# Editing a minibinder against a DOD-type homing endonuclease domain-containing protein

The target is a DOD-type homing endonuclease domain-containing protein from Candidatus Aenigmatarchaeota archaeon.

Target sequence: MRLNKIKPQSSKLTLAKVRLIARLKGDGSIYVSGRKKTNYFIKYESNNLAELKQFANDLKKVYGLRPKFTTYRSGINPRKFLKVVYVRSKLAYEDLQKYGPFTSREWRVPSCIKEASRRIQAEFLRIFFEDEGTVNVKGKEVRLYSINKVGLEEIRKMLRNFRIIAKIRGGFGQKRNVYAIIIRGKNNLSLFKKFIGFRSKRKNKKLEKIIRK

Starting binder: SSDEEIKQALLAEIESHVAEAEAMYESGNATPDDLDKNLDDLLSAVEKALEFSREPKFVLKVFELFAKYMDIEFGDIDEDEAYKLFVKFFFN

The predicted pose of the binder on its target:
Amino acid sequence: MRLNKIKPQSSKLTLAKVRLIARLKGDGSIYVSGRKKTNYFIKYESNNLAELKQFANDLKKVYGLRPKFTTYRSGINPRKFLKVVYVRSKLAYEDLQKYGPFTSREWRVPSCIKEASRRIQAEFLRIFFEDEGTVNVKGKEVRLYSINKVGLEEIRKMLRNFRIIAKIRGGFGQKRNVYAIIIRGKNNLSLFKKFIGFRSKRKNKKLEKIIRK
Amino acid sequence: SSDEEIKQALLAEIESHVAEAEAMYESGNATPDDLDKNLDDLLSAVEKALEFSREPKFVLKVFELFAKYMDIEFGDIDEDEAYKLFVKFFFN
């Protein structure tokens, strides 16, 4: 039997592929490891099983892959176990790298997504804000922190396509490298909820709470 | 001063910024700029602590104070959200 179980990479920018890209820009990672640098990994971490399952299903849809679910100890809290879905695939790795970089310092919104339909852009933003965004009920805002100011400028520009006006504040911290993109005001938050939102019921409920006040 | 004494001083510094945030948010009198300055001070103190030591037990104590701060700022923040922010800010 041949070991070629990899489905052809889809060149189409489907919602499933956009979600994979967005998660890799957020909580996912793509890397090569092993002594000879021959292990091509695609990985996503979440304590929310629904998010892990969606990543796994999207890998199956786009690449025909069957990823594995596992847990491992947190490097920071040794009593905490992190839930992970991962797969090894050189072909999927190489295809996804066309939309790179994905590192925290260098990620950007891919040009094909910036130029895509509003439906594609909204799905990218929804997944990215699900992974990276928080809802500040006391401050009546949605915030997303990043060490990548240029990436956040691109997110702000994409939000503008939905008439959502966001601000960027920072650099915070000793290295002056932490920035926040901030969505506030009833109109901006209502548009965000309408066109983008979150996947999480908890985050959507918090967002609805600050809009109705 | 031993390493343990230095660790305690670093933790106390972080805790002072958490206490300041608690007072500001409870009073309701702090401006947005005051709150951002307190965040900046908190983040700088955490970085200073993590530059001094990466011992797992110490890092966990630093994380616990960071998570407490984030809960004060955001209210009802998920521990997983606080952890993601901690990693994003200090381990990238």

None of these binders has been made or tested, so all structures and binding effects are predictions.

## 1. E47D, P56K, G75S

How should the E47D/P56K/G75S variant rank against the template, the best design so far?

Far below it in predicted binding, so the starting binder remains the template. The binder's Glu47, on helix 2, lies against target Gly173 and Gln174. The variant docks differently, with Asp47 pairing with target Arg35. Binder positions 56 and 75 lose only marginal contacts, but any of the edits could contribute.

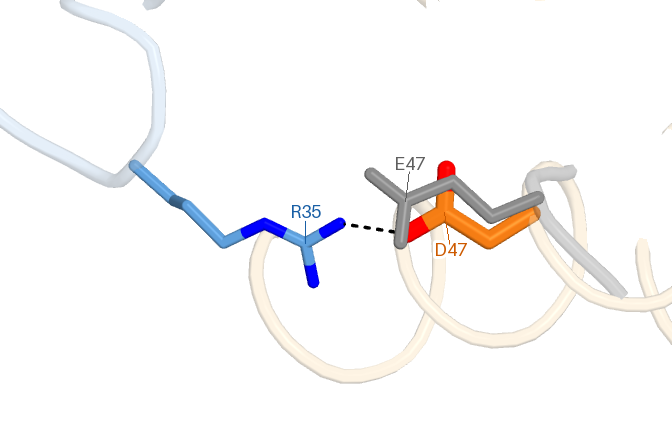
E47D near target Arg35, with the old binder superimposed on the new pose, the old side chain gray, the new orange and target residues blue. Here and below, any dashes link polar atoms that lie close in one sampled model; a bond that most other predictions lack is treated as absent in the text.

## 2. L43F, E51H

Is predicted binding diminished in the L43F/E51H variant?

Yes, it is diminished. On binder helix 2, Phe43 keeps leucine's contact with target Val178 and also reaches Phe172, while His51 gives up a hydrogen bond to target Gln174. The added packing may not repay that loss, or the ring may fit poorly.

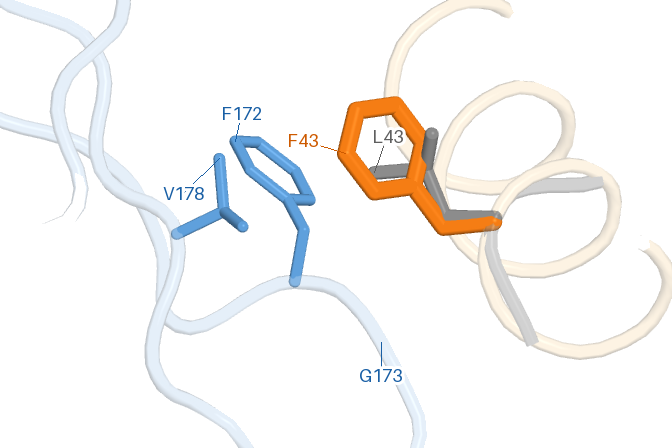
L43F beside target Phe172, Gly173 and Val178.

## 3. D40H, L43G, E51S

Is D40H/L43G/E51S a gain-of-affinity combination?

No, predicted affinity falls sharply. The binder's His40 stays against target Phe172 but lacks aspartate's salt bridge to Arg176. Binder Gly43 has no side chain to cover target Val178, and position 51 again releases target Gln174. Glycine may also destabilize helix 2.

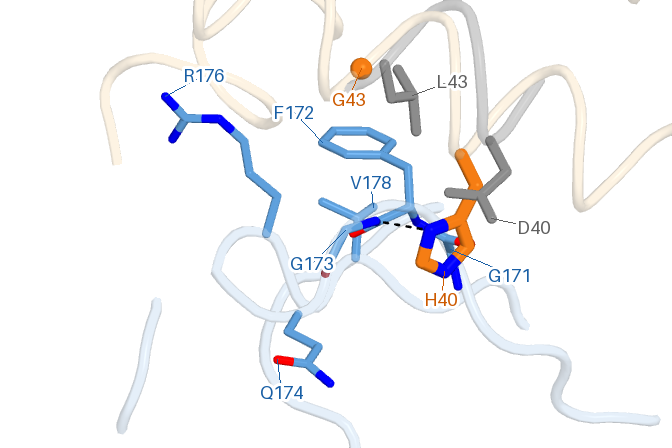
D40H and L43G with target Phe172, Gly173, Arg176 and Val178.

## 4. L43E, E79T, K88E

Does L43E/E79T/K88E undermine what the template does well?

Yes, predicted binding suffers badly, and the variant cannot be placed reliably. The template's Lys88, on helix 4, forms a salt bridge with target Glu132, so reversing its charge probably creates repulsion. L43E also puts an acid where leucine meets the target's nonpolar Val178. Neither effect is separable from E79T.

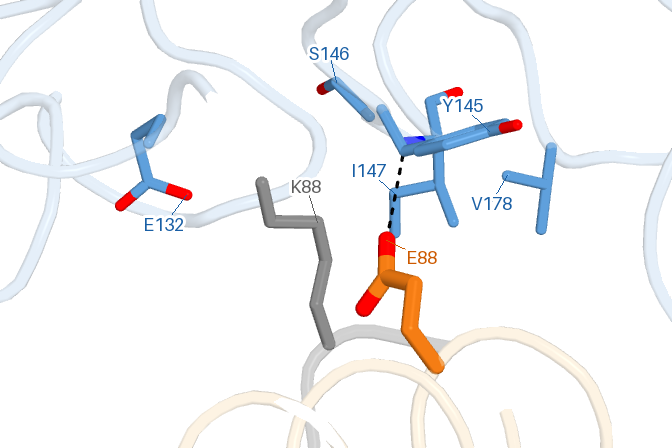
K88E with target Glu132, Tyr145 and Ile147.

## 5. D40K, E51Y, E81R

How would D40K/E51Y/E81R change engagement with the target?

It weakens the modelled engagement. The binder's Lys40 brings a positive charge close to target Arg176, replacing an attraction, and binder Tyr51 makes no lasting contact. On helix 4, the binder's Arg81 gains a salt bridge to target Asp27, apparently too little to compensate.

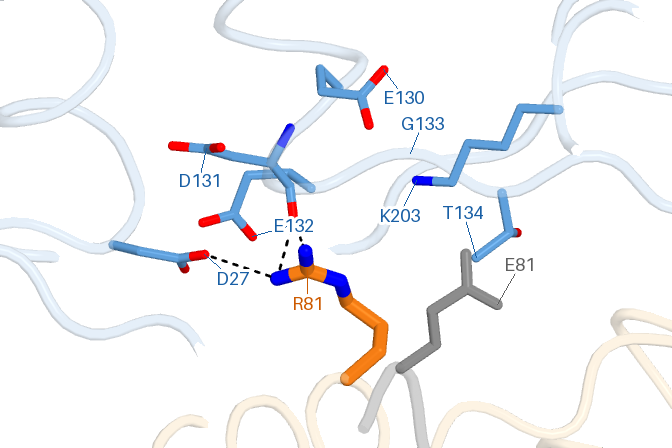
E81R among target Asp27, Asp131, Glu132 and Lys203.

## 6. E47Q, K84M, N92S

Where does E47Q/K84M/N92S rank against the template?

About level in predicted binding, and the template stays. The binder's Met84 still touches target Asp27 but cannot form lysine's salt bridge, which binder Lys88 now supplies. Binder Gln47 rests against target Gln174 and Lys175, while binder position 92 trades target Ile147 for a backbone hydrogen bond to Arg105. These exchanges may cancel.

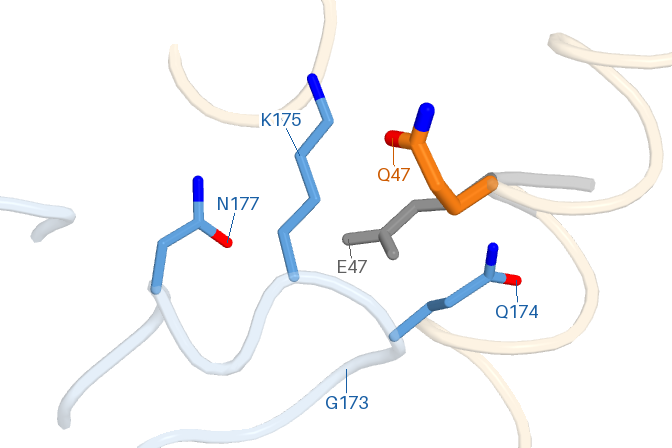
E47Q alongside target Gly173, Gln174 and Lys175.

## 7. K48P, D78E

Does K48P/D78E diminish predicted binding?

Yes, severely, and no dependable bound arrangement emerges. The binder's Lys48 only grazes target Gln174, but proline lacks the backbone hydrogen that a helix needs and could distort helix 2. Lengthening the binder's loop residue Asp78 might also disturb its salt bridge with target Arg202.

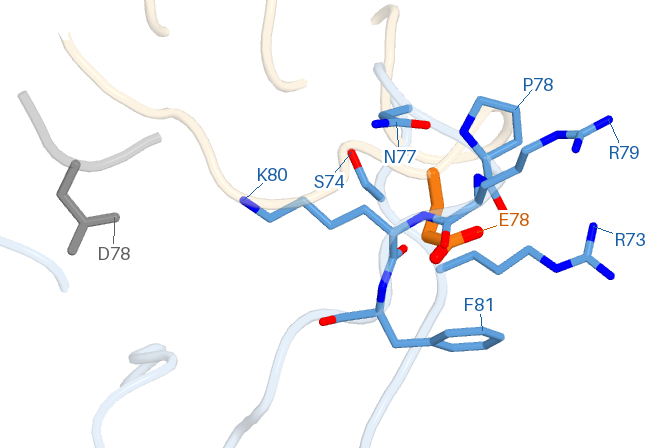
D78E, with the variant superimposed on the template's pose, and target Asn77, Arg79 and Lys80.

## 8. E47S, F86L

Does E47S/F86L bring a gain in affinity?

No, it reduces predicted affinity. The binder's Ser47 still hydrogen-bonds to target Gln174, but its helix neighbours Leu43 and Glu51 lose contacts. On helix 4, binder Leu86 scarcely reaches target Ile76, suggesting that phenylalanine's larger ring fills this spot better.

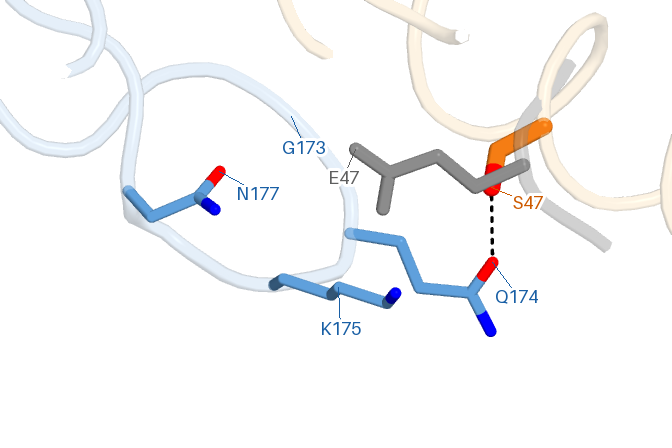
E47S next to target Gly173, Gln174 and Lys175.

## 9. L43I, G75D, F86L

Does L43I/G75D/F86L undercut the template's hold on the target?

Yes, the predicted hold is far weaker, with no trustworthy placement to examine. The edits alter the binder's nonpolar contacts with target Val178 and Ile76. They also replace a loop glycine, which may permit a turn that aspartate resists.

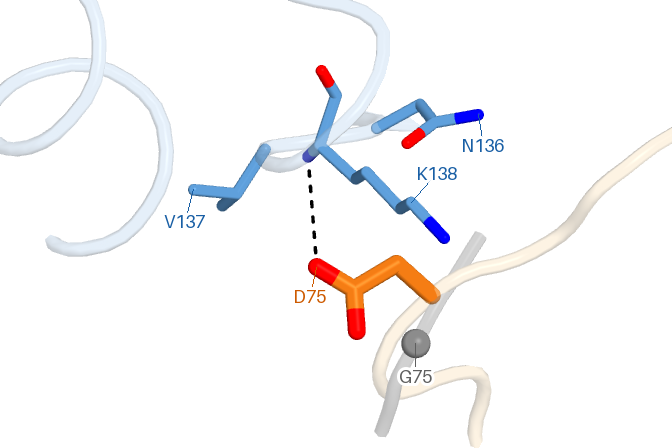
G75D with target Asn136, Val137 and Lys138.

## 10. Y83E, N92Q

What does Y83E/N92Q do to engagement with the target?

It strengthens the predicted engagement, and this variant becomes the template. At the binder's tip, Gln92 keeps asparagine's contact with target Ile147 and hydrogen-bonds through its backbone to target Arg105. On helix 4, binder Glu83 preserves tyrosine's contacts with target Ser74 and Ile76, though not Leu82, so the ring seems dispensable. Binder Asp76 also gains a salt bridge to target Lys206. Either edit could supply the benefit.

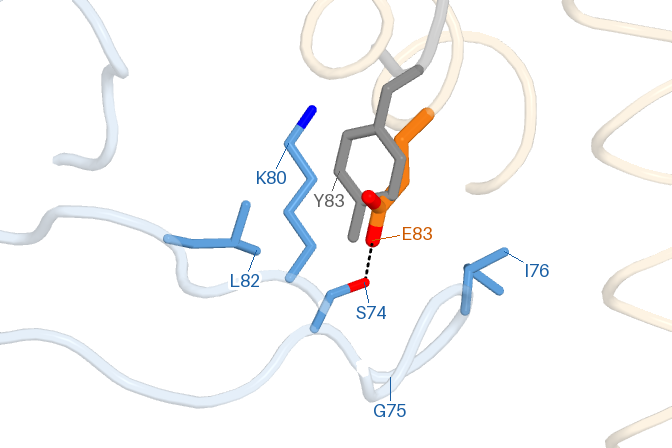
Y83E with target Ser74, Ile76, Lys80 and Leu82.

## 11. S44Q, E47Y, D80E

How should S44Q/E47Y/D80E be ranked against the template?

Roughly level in computed binding, so it is not adopted. Binder positions 44 and 47 lose hydrogen bonds to the target backbone around Gln174, along with a salt bridge to target Lys175. The binder's Glu80 gives up pairing with target Lys80 but hydrogen-bonds to Asn47, perhaps offsetting the losses.

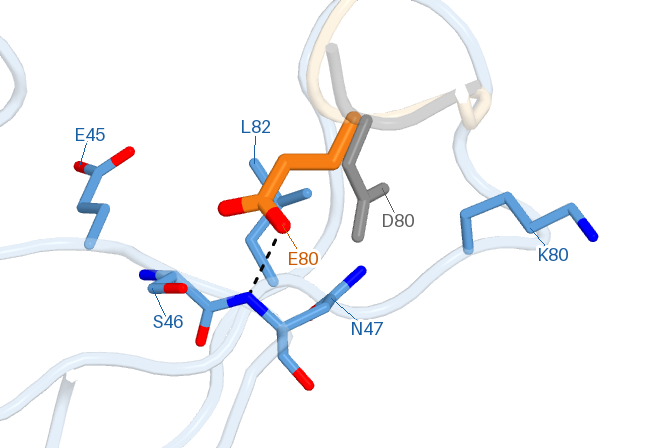
D80E near target Ser46, Asn47 and Lys80.

## 12. E73D, D76E

Is binding expected to be diminished by E73D/D76E?

Yes, greatly, and the variant's position on the target is uncertain. The template's Glu73, on helix 3, bonds to target Arg143 and Tyr145, while its loop residue Asp76 pairs with target Arg202 and Lys206. Both edits preserve charge, so side-chain length probably matters at one or both sites.

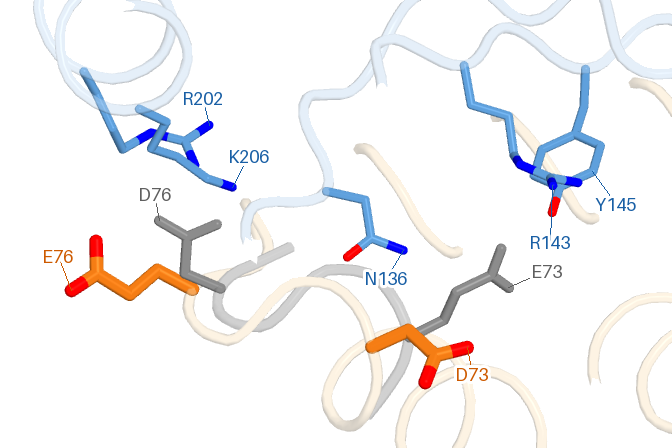
E73D and D76E, with the variant superimposed on the template's pose, and target Arg143, Tyr145, Arg202 and Lys206.

## 13. E79M, F86S

Is E79M/F86S a gain-of-affinity pair?

No, predicted affinity drops steeply. On binder helix 4, Met79 loses glutamate's hydrogen bond to target Asn77 and salt bridge to Lys80. The binder's small, polar Ser86 hardly meets target Ile76. Both edits plausibly loosen the grip on the same target loop.

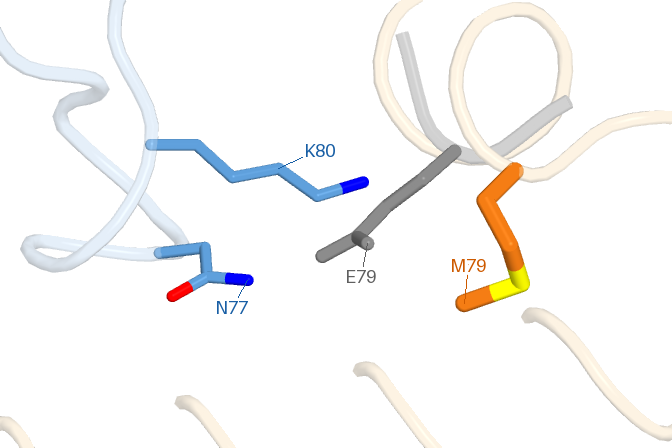
E79M beside target Asn77 and Lys80.

## 14. L43N, F74H, V87A

Does L43N/F74H/V87A undermine the template's strengths?

Yes, predicted binding is much poorer. The binder's Asn43 loses target Val178, and its His74, on helix 3, leaves target Tyr145, although its backbone bonds to target Val137. Binder Ala87 gives up a faint contact with target Ile76. Lost hydrophobic packing is a likely explanation.

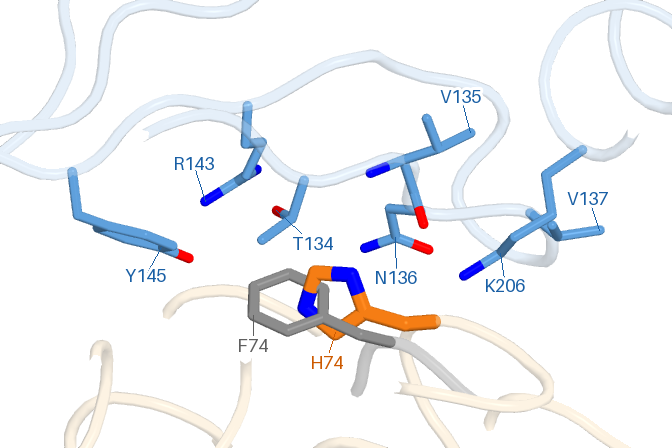
F74H with target Thr134, Asn136, Val137 and Tyr145.

## 15. D40L, F74Q

How would D40L/F74Q alter the binder's engagement?

It weakens the predicted engagement. Like histidine, glutamine at binder position 74 bonds backbone to backbone with target Val137 but leaves Tyr145, again suggesting that this surface prefers a nonpolar partner. The binder's Leu40 also forfeits polar bonds to target Gly173 and Arg176, so the cause may be shared.

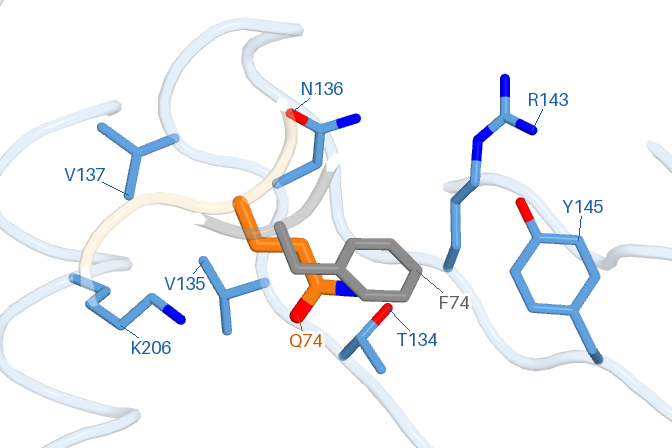
F74Q with target Thr134, Asn136, Val137 and Tyr145.

## 16. F63M, E79A

Is modelled binding diminished in the F63M/E79A variant?

Yes, it is. On helix 3, the binder's Met63 keeps phenylalanine's contact with target Ile76, whereas binder Ala79 cannot make glutamate's bonds to target Asn77 and Lys80. That points toward E79A without isolating it.

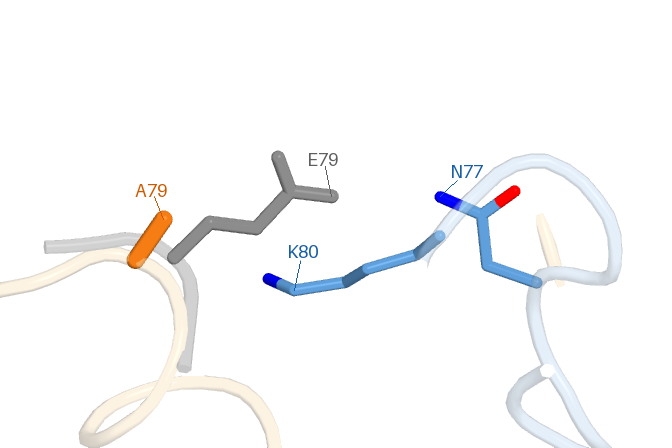
E79A beside target Asn77 and Lys80.

## 17. E47Q, E81Q

Does E47Q/E81Q raise affinity?

Yes, predicted affinity improves, and both edits join the template. The binder's Gln47 stays against target Gln174 and Lys175 without glutamate's polar bonds, and binder position 81 remains peripheral. Binder Ser44 now rests against target Gln174, and binder Asp80 bonds to the backbone of target Asn47, but other bonds disappear. The contacts do not clearly explain the gain.

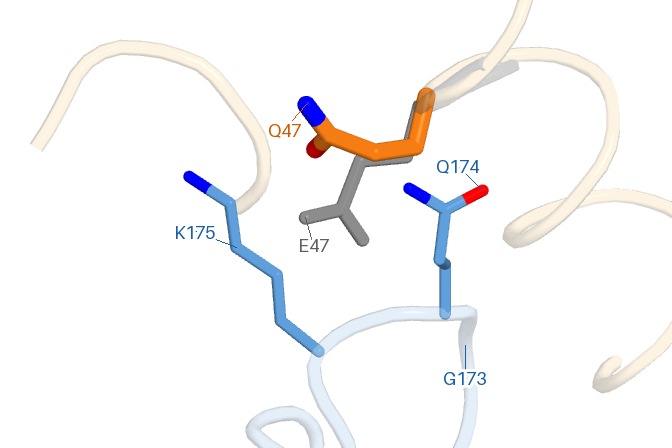
E47Q with target Gly173, Gln174 and Lys175.

## 18. D40S, L42F, F74L

Does D40S/L42F/F74L undermine what the template already does well?

No, it builds on it, with stronger predicted binding, and the edits are kept. The binder's Leu74 touches target Thr134, Arg143 and Tyr145, and binder Met70 now reaches that tyrosine too. Binder Ser40 retains target Phe172 and the hydrogen bond to Gly173, so the salt bridge to target Arg176 seems dispensable. Binder Phe42 makes no persistent target contact and might act through the fold. No edit can be credited alone.

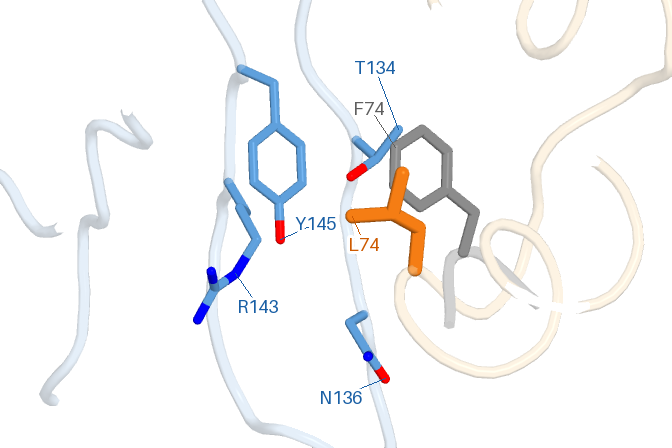
F74L among target Thr134, Asn136, Arg143 and Tyr145.

## What this target wants from a binder

The best design carries D40S, L42F, E47Q, F74L, E81Q, Y83E and N92Q. It is predicted to bind far better than the starting binder, through a confidently modelled interface.

Final sequence: SSDEEIKQALLAEIESHVAEAEAMYESGNATPDDLDKNLSDFLSAVQKALEFSREPKFVLKVFELFAKYMDIELGDIDEDQAEKLFVKFFFQ

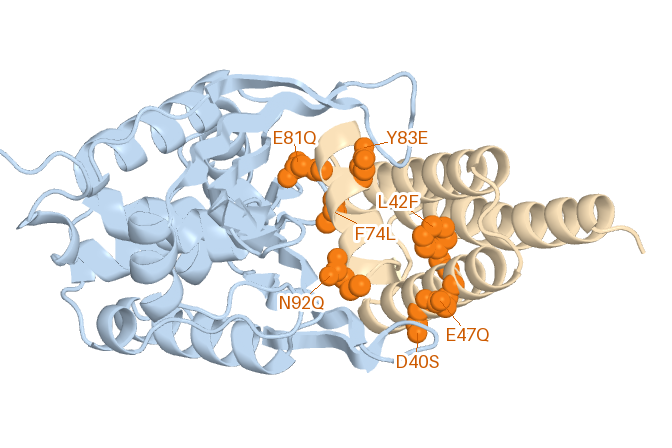
The final complex, with the target pale blue, the binder pale orange and side chains that differ from the start as orange spheres.

Every variant combines edits, so preferences at single positions are inferences. The predictions favor nonpolar binder side chains on three target patches: leucine at 43 against Phe172 and Val178, leucine or phenylalanine at 74 against Thr134 and Tyr145, and phenylalanine at 86 against Ile76. The binder's unedited Leu39 and Phe89 also cover target Tyr145.

Around these patches, the predictions favor keeping the binder's Glu51, Glu73, Asp76, Glu79 and Lys88, which meet target Gln174, Arg143, Arg202, Asn77 and Glu132, respectively. Binder position 40 suits a small polar residue that bonds to the backbone of target Gly173. Glutamines at binder positions 47, 81 and 92 and glutamate at 83 all appear in improved variants.

The predictions disfavor combinations that, in the binder, replace Leu43, make position 74 polar, shrink Phe86, reverse the charge at 40 or 88, or put proline or glycine in helix 2. The same holds for replacing its Gly75 or exchanging its acids at 73 and 76, however modest those edits look.